# Fitting a minibinder to an ACT domain

The binder covers a surface made of a helix, its flanking loops and the neighbouring strands of an ACT domain-containing protein from Acetobacteraceae. Leucine, proline and methionine lie there among charged and polar residues.

Target sequence: MCDPVLVPVRFSVLAESSPGLLPRLLQPLAKRDLTVDAMTARREGCDMRVELVLEAMPAEMVHLVAGNLGQVIGVMEVRVDTGSALKLVA

Starting design, a helical minibinder of 94 residues: SKKKEKEKRTRKLRKKLKKELRKVVLKVGKENGISKEGSEEIFDDKLLLMKRLDELDAQANFLKEVITALKIMDPELKKTFIEDAADAVKAANQ

The predicted pose of the binder on its target:
Amino acid sequence: MCDPVLVPVRFSVLAESSPGLLPRLLQPLAKRDLTVDAMTARREGCDMRVELVLEAMPAEMVHLVAGNLGQVIGVMEVRVDTGSALKLVA
Amino acid sequence: SKKKEKEKRTRKLRKKLKKELRKVVLKVGKENGISKEGSEEIFDDKLLLMKRLDELDAQANFLKEVITALKIMDPELKKTFIEDAADAVKAANQ
Repeated sequence: MCDPVLVPVRFSVLAESSPGLLPRLLQPLAKRDLTVDAMTARREGCDMRVELVLEAMPAEMVHLVAGNLGQVIGVMEVRVDTGSALKLVA
Repeated sequence: SKKKEKEKRTRKLRKKLKKELRKVVLKVGKENGISKEGSEEIFDDKLLLMKRLDELDAQANFLKEVITALKIMDPELKKTFIEDAADAVKAANQ
């Protein structure tokens, strides 16, 4: 496998809460054998705001994962912050 | 395209494996005096088993991801995640 560029990525997901939402958000990563490095979730009324951080994923897979996340039932928004857009250090 | 190419290769290998499995089942059936019809029934059963194994492999991959994620979750998220997963199991049983 030739993965020439690895980037840190944060996926920010806004989704309607439903049973199994959080496990289902991991499936696009599992399918591609990607390891999540940080995960957060916050309830916003009937919705859930979830962040998935990967410190080093292939840049070419970023839009594929974003697309997969957007297809999860209940997901209304997927925001992607790549290494050039991330501010992980003060 | 590396993951997409792996998926294509996997699909080709499964198709080839199905053909080879059918050849082996028919050959062994003939060697043991099993009718062609009986051998085809055995093949259908083996094909169903192969589909079940693929499903189990996907489940194992997902469980591996869940275990990895649980290692990095704080206690509050871990509790929420487990409760959400339990709710999904209850919903699936309805």

Nothing here was measured in a laboratory: every structure and every outcome is computed. Each round is compared with the working design, the best variant so far, and its substitutions are carried forward only if they improve on it.

## Binder helices 3 and 4

Round 1. What follows from K2Q in binder helix 1, with N61S and I72V in helix 3?

Prediction: Predicted affinity is about the same. A positive charge goes and two side chains shrink, but neither this variant nor the starting design can be placed reliably on the target, so there are no contacts to compare.

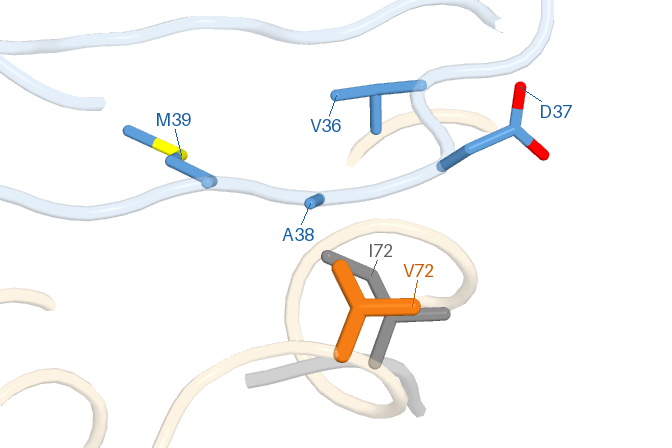
I72V, with the old side chain in gray, the new one in orange, and target Val36, Asp37, Ala38 and Met39 in blue. Throughout, dashed lines are the polar contacts of just the one model drawn; the text follows the consensus of the predictions, so the two can differ.

Round 2. How does D87Y, in helix 4, fare?

Prediction: Modelled affinity is lower. A small acid becomes a large aromatic residue, but with both placements uncertain, no contact accounts for the loss.

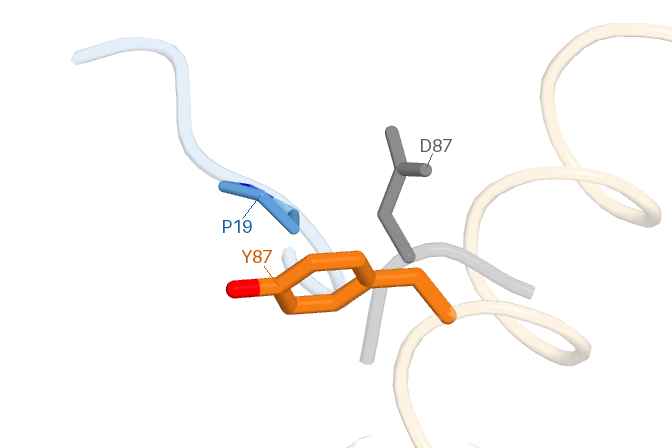
D87Y beside target Pro19.

Round 3. What does F81L do in the same helix?

Prediction: It lowers predicted affinity. Leucine is still hydrophobic, so the size or shape of the ring may matter, although the structures are too uncertain to show this.

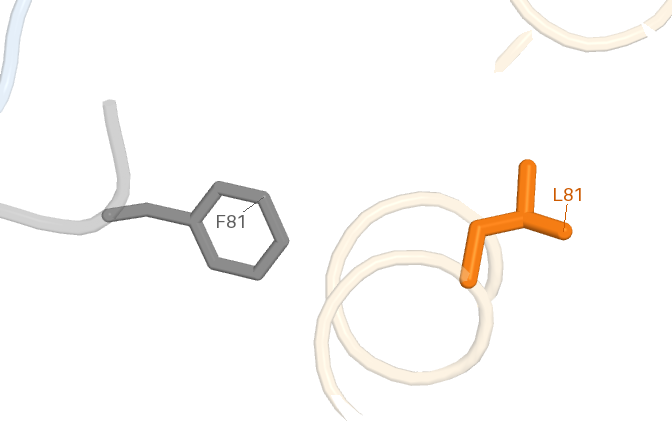
F81L, with the old binder laid onto the new pose and no target residue within drawing range.

Round 4. What if E65P in helix 3 joins D87G and A88V in helix 4?

Prediction: Computed affinity falls. Proline and glycine both tend to destabilize helices, a plausible cause, but the three effects cannot be separated.

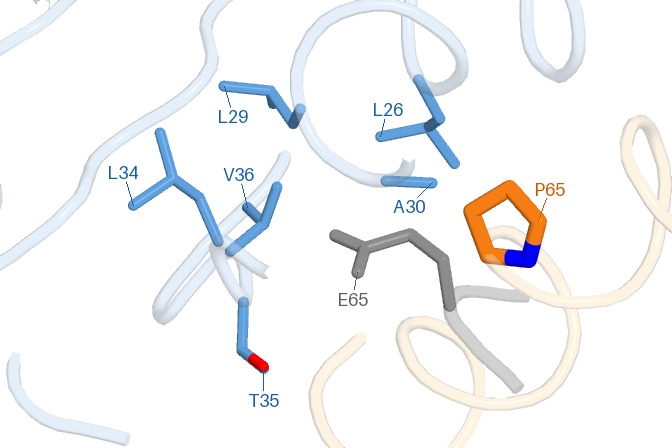
E65P among target Leu26, Leu29, Thr35 and Val36.

Round 5. How does helix 3 take I72M?

Prediction: The variant has lower predicted affinity. A branched hydrophobic side chain becomes a more flexible one, with no dependable contacts to interpret.

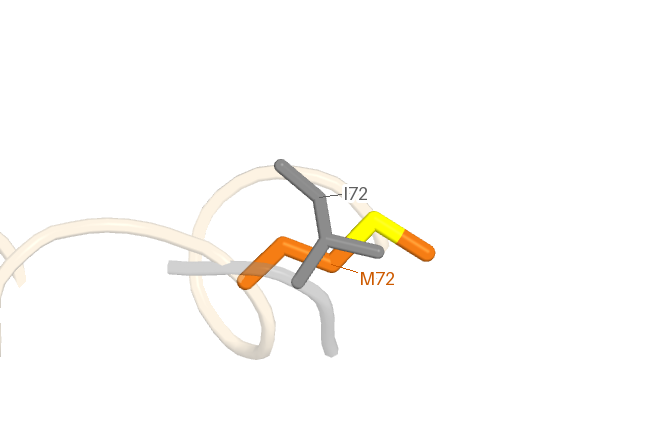
I72M, with the old binder overlaid on the new pose and no target residue near enough to draw.

Round 6. What is the effect of L77F in helix 4?

Prediction: Affinity is expected to be lower. The ring may be harder to accommodate than leucine, an inference from its bulk alone.

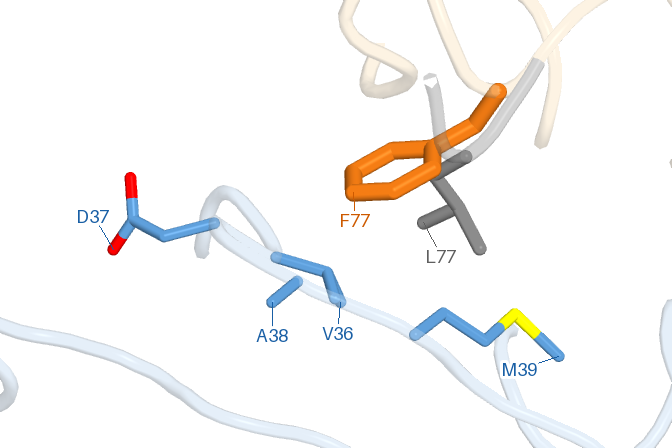
L77F near target Val36 to Met39, with the old binder laid onto the new pose.

Round 7. What happens with D84G, also in helix 4?

Prediction: Predicted affinity drops. Glycine removes a carboxylate and loosens the backbone, and either could be responsible.

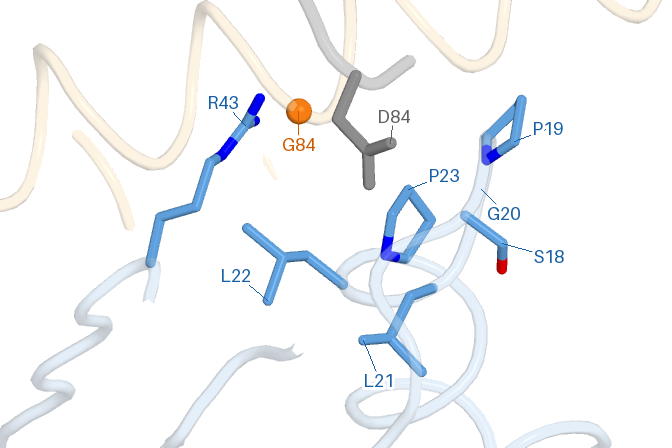
D84G with target Ser18 to Pro23 and Arg43.

Round 8. And D84R at the same position?

Prediction: This too lowers computed affinity. Arginine suits a helix well, so losing the acid is a likelier common cause than backbone flexibility.

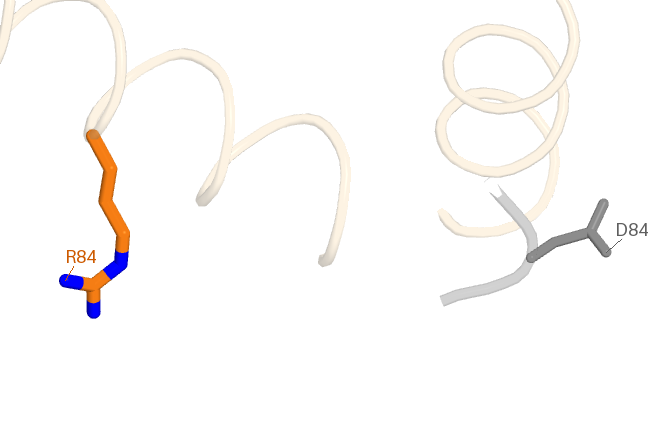
D84R, with the old binder superimposed on the new pose and no target residue within drawing range.

Round 9. Where does A69L, in helix 3, lead?

Prediction: Modelled affinity is lower. The position may have little spare room, though no reliable complex demonstrates crowding.

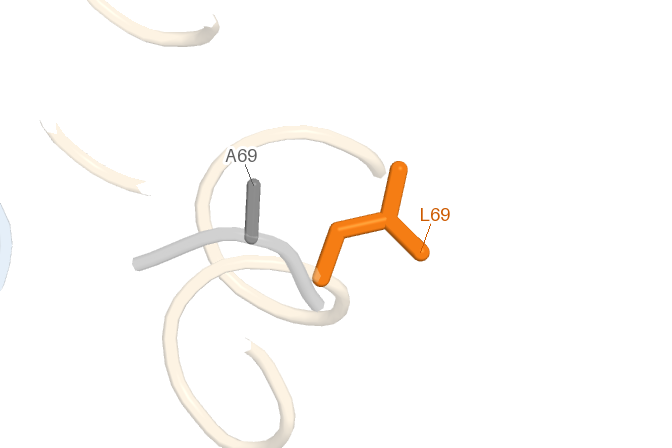
A69L, with the old binder overlaid on the new pose and no target residue near enough to show.

Round 10. How does D84W fare in helix 4?

Prediction: Predicted affinity goes down. Tiny, basic and aromatic replacements have all lost ground, which suggests a role specific to aspartate.

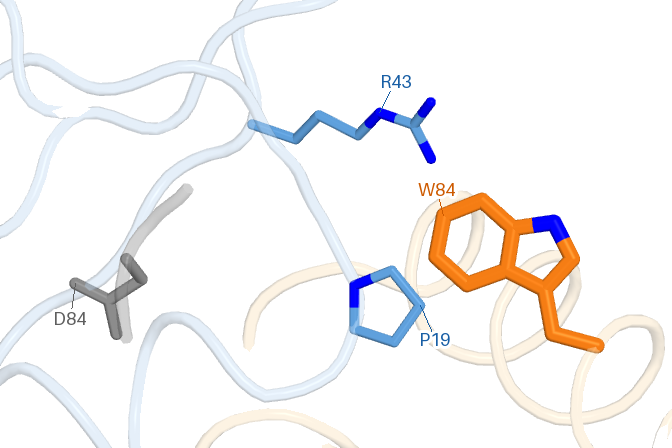
D84W with target Pro19 and Arg43, the old binder laid onto the new pose.

Round 11. What does I72H do in helix 3?

Prediction: It gives lower expected affinity. Methionine also loses here, while valine appears in a neutral combination, so the position may prefer a branched hydrophobic residue.

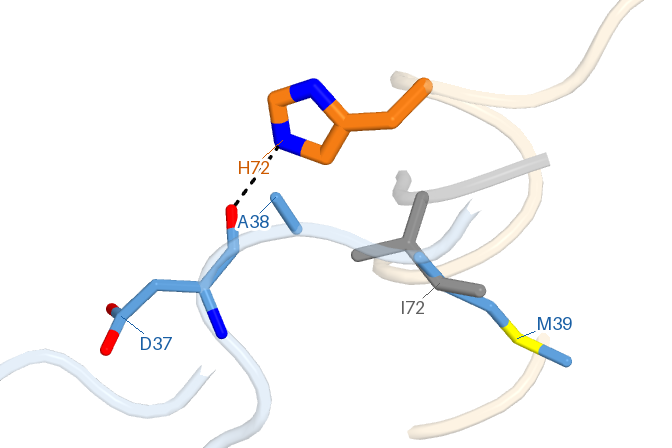
I72H beside target Asp37, Ala38 and Met39, with the old binder superimposed on the new pose.

Round 12. What comes of K3E and E7D in helix 1, plus F62Y in helix 3?

Prediction: Together they lower predicted affinity. Without a trustworthy placement or separate variants, the charge reversal, the shorter acid and the added hydroxyl all remain possible causes.

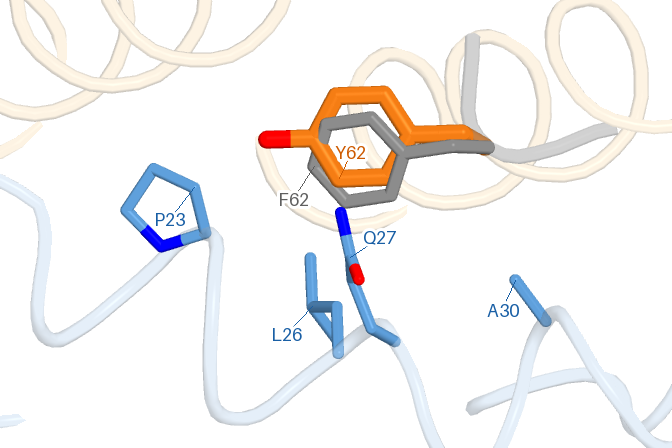
F62Y among target Pro23, Leu26, Gln27 and Ala30.

Round 13. How does F81Y change matters in helix 4?

Prediction: Computed affinity is lower, and the starting sequence remains the working design. Tyrosine keeps the ring but adds a hydroxyl. Taken with F81L, this suggests a preference for a side chain that is both aromatic and nonpolar.

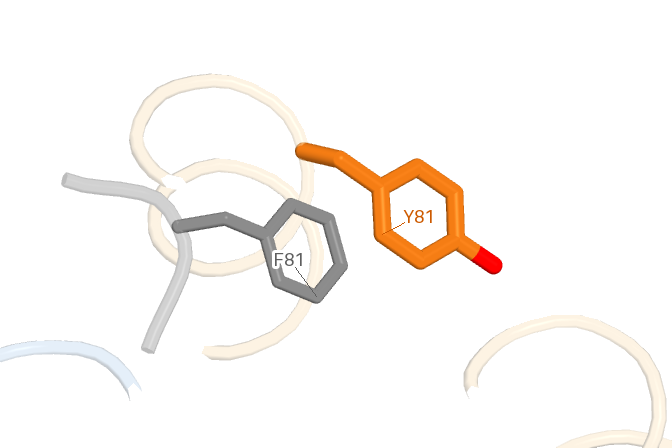
F81Y, with the old binder laid onto the new pose and no target residue close enough to draw.

## Binder helix 2 and the target's helix

Round 14. What is the effect of R52E in helix 2?

Prediction: Predicted affinity is far higher, and R52E enters the working design. The binder now has a well-defined place on the target, where its Glu52 forms a salt bridge with target Arg24. The old arginine would presumably have repelled that positive charge, which may explain why the earlier variants, all carrying it, never settle.

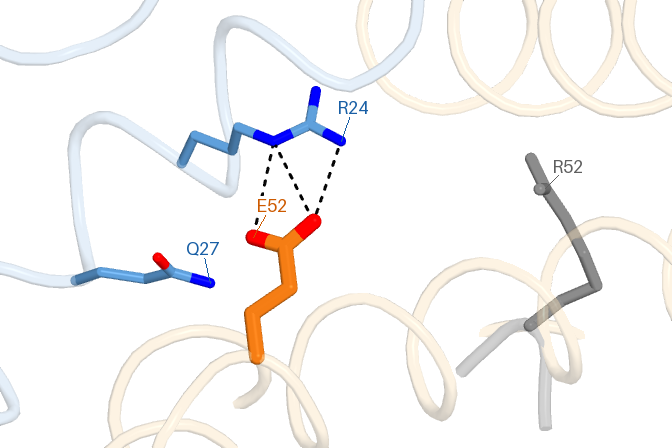
R52E with target Arg24 and Gln27, the old binder overlaid on the new pose.

## The target's helix and its flanking loops

Round 15. What follows from E65Q and A69L in helix 3, with F81L in helix 4?

Prediction: Modelled affinity is far lower, and the placement becomes uncertain again. In the working design, binder Glu65 lies against target Leu26 and Thr35 and hydrogen-bonds to the backbone of Val36. Binder Ala69 just grazes target Leu26, Val36 and Met39, while binder Phe81 rests on target Leu22 and Pro23. Crowding at 69 and poorer packing at 81 would fit their earlier individual losses, but the share of each substitution here is unknown. None is kept.

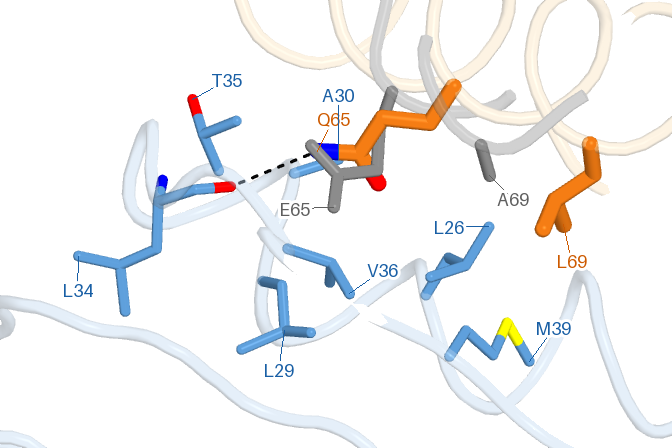
E65Q and A69L among target Leu26, Ala30, Thr35, Val36 and Met39.

Round 16. How does helix 4 take A88G?

Prediction: Computed affinity is higher, so glycine stays. Binder Ala88 sits against target Pro19, whereas Gly88 only brushes Pro19 and Gly20. Lighter contact does not itself explain a gain, though removing the methyl group may let the helix fit more comfortably against this loop.

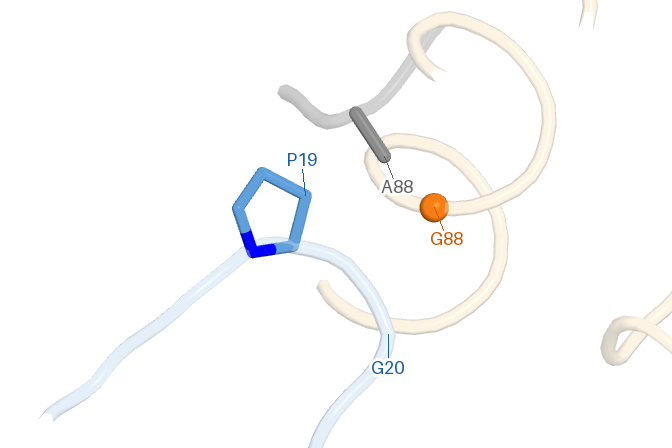
A88G beside target Pro19 and Gly20.

Round 17. What happens with E65L in helix 3?

Prediction: It raises predicted affinity and is carried forward. Binder Glu65 touches target Thr35 and hydrogen-bonds to the Val36 backbone. Leucine gives up that bond but nestles among target Leu26, Leu29, Ala30, Thr35 and Val36. This patch is largely nonpolar, so covering it with leucine probably costs less than stripping water from a charged group.

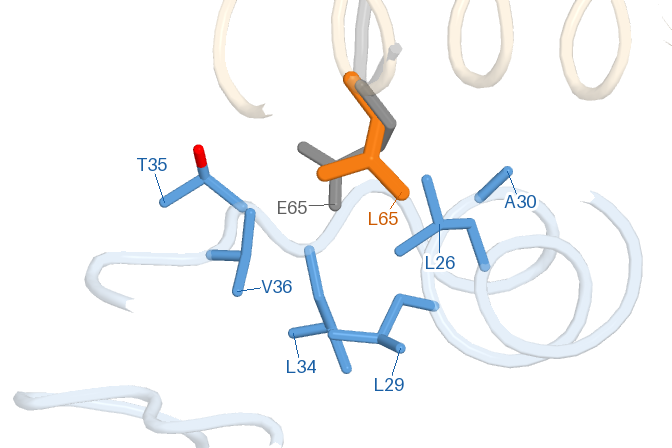
E65L among target Leu26, Leu29, Ala30, Thr35 and Val36.

## Across the helix to the target's strands

Round 18. What comes of D45F and K46L in helix 2, with L77G in helix 4?

Prediction: The combination has higher expected affinity, and all three join the working design. Binder Asp45 and Lys46 make no lasting target contact, but Phe45 lies on target Gly20 and Leu46 on target Pro23. Binder Leu77 presses against target Met39 and Thr40, whereas Gly77 only skims Ala41.

Other contacts shift too. Binder Leu49 moves from target Gly20 to Pro23, and binder Met73 meets target Thr40. Target Asp33 gains a hydrogen bond from binder Asn61 and loses its salt bridge with binder Lys64. Added hydrophobic cover and a slight reseating could both contribute, but no single substitution can take the credit.

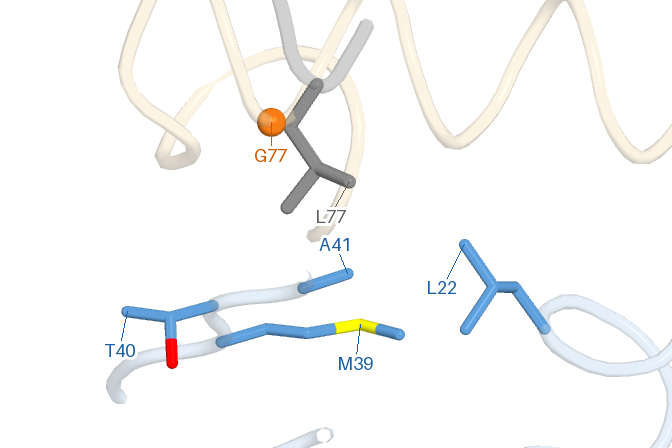
L77G with target Leu22, Met39, Thr40 and Ala41.

Round 19. What does E83R do in helix 4?

Prediction: Predicted affinity is essentially unchanged, so the working design keeps Glu83. That glutamate only just reaches target Arg43, and the new arginine has no stable target partner. The salt bridge from binder Asp87 to target Arg43 also disappears, suggesting that this pairing contributes little.

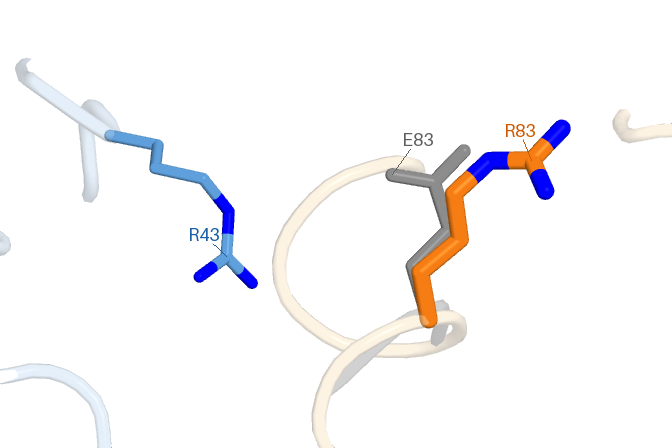
E83R near target Arg43.

## The whole interface

The best design overall comes from round 18. It carries D45F, K46L, R52E, E65L, L77G and A88G, has a confidently modelled interface, and is far higher in predicted affinity than the start.

Final sequence: SKKKEKEKRTRKLRKKLKKELRKVVLKVGKENGISKEGSEEIFDFLLLLMKELDELDAQANFLKLVITALKIMDPEGKKTFIEDAADGVKAANQ

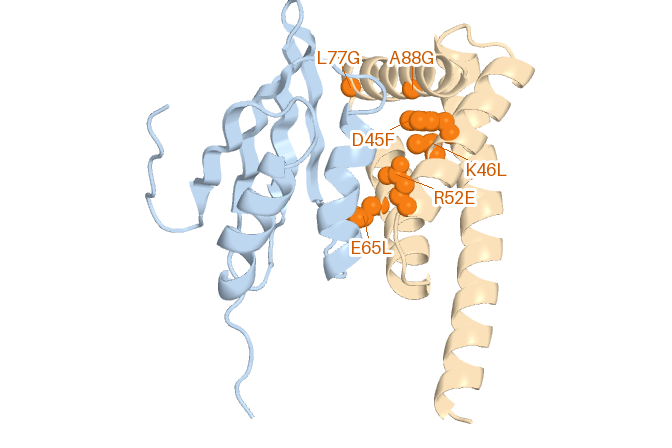
The final complex, with the target in pale blue, the binder in pale orange and side chains that differ from the start as orange spheres.

Above all, the predictions favor an acid at binder position 52. In the final complex, Glu52 pairs with target Arg24 and hydrogen-bonds to Gln27. They also favor keeping binder Asp84, which hydrogen-bonds to the backbone of target Gly20, Leu21 and Leu22. Its carboxylate probably caps the start of the target's helix, something glycine, arginine and tryptophan cannot do in the same way.

Around these polar anchors, the predictions favor hydrophobic cover. Binder Phe81 contacts target Leu22, Pro23, Leu26 and Met39, binder Phe62 lies along the target's helix, and binder Leu65 fills the patch between that helix and the following loop. Binder Ile72 sets a branched side chain against target Val36 to Ala38. Binder Phe45, Leu46 and Leu49 cover the area around target Gly20 and Pro23, though their individual value is untested.

Small residues appear to suit binder positions 69 and 88, and perhaps 77, where glycine is seen only in combination. The choices to avoid, on these predictions, are a positive charge facing target Arg24, a charged residue in the nonpolar patch at binder position 65, extra bulk at 69 or 77, and replacement of binder Phe81 or Asp84.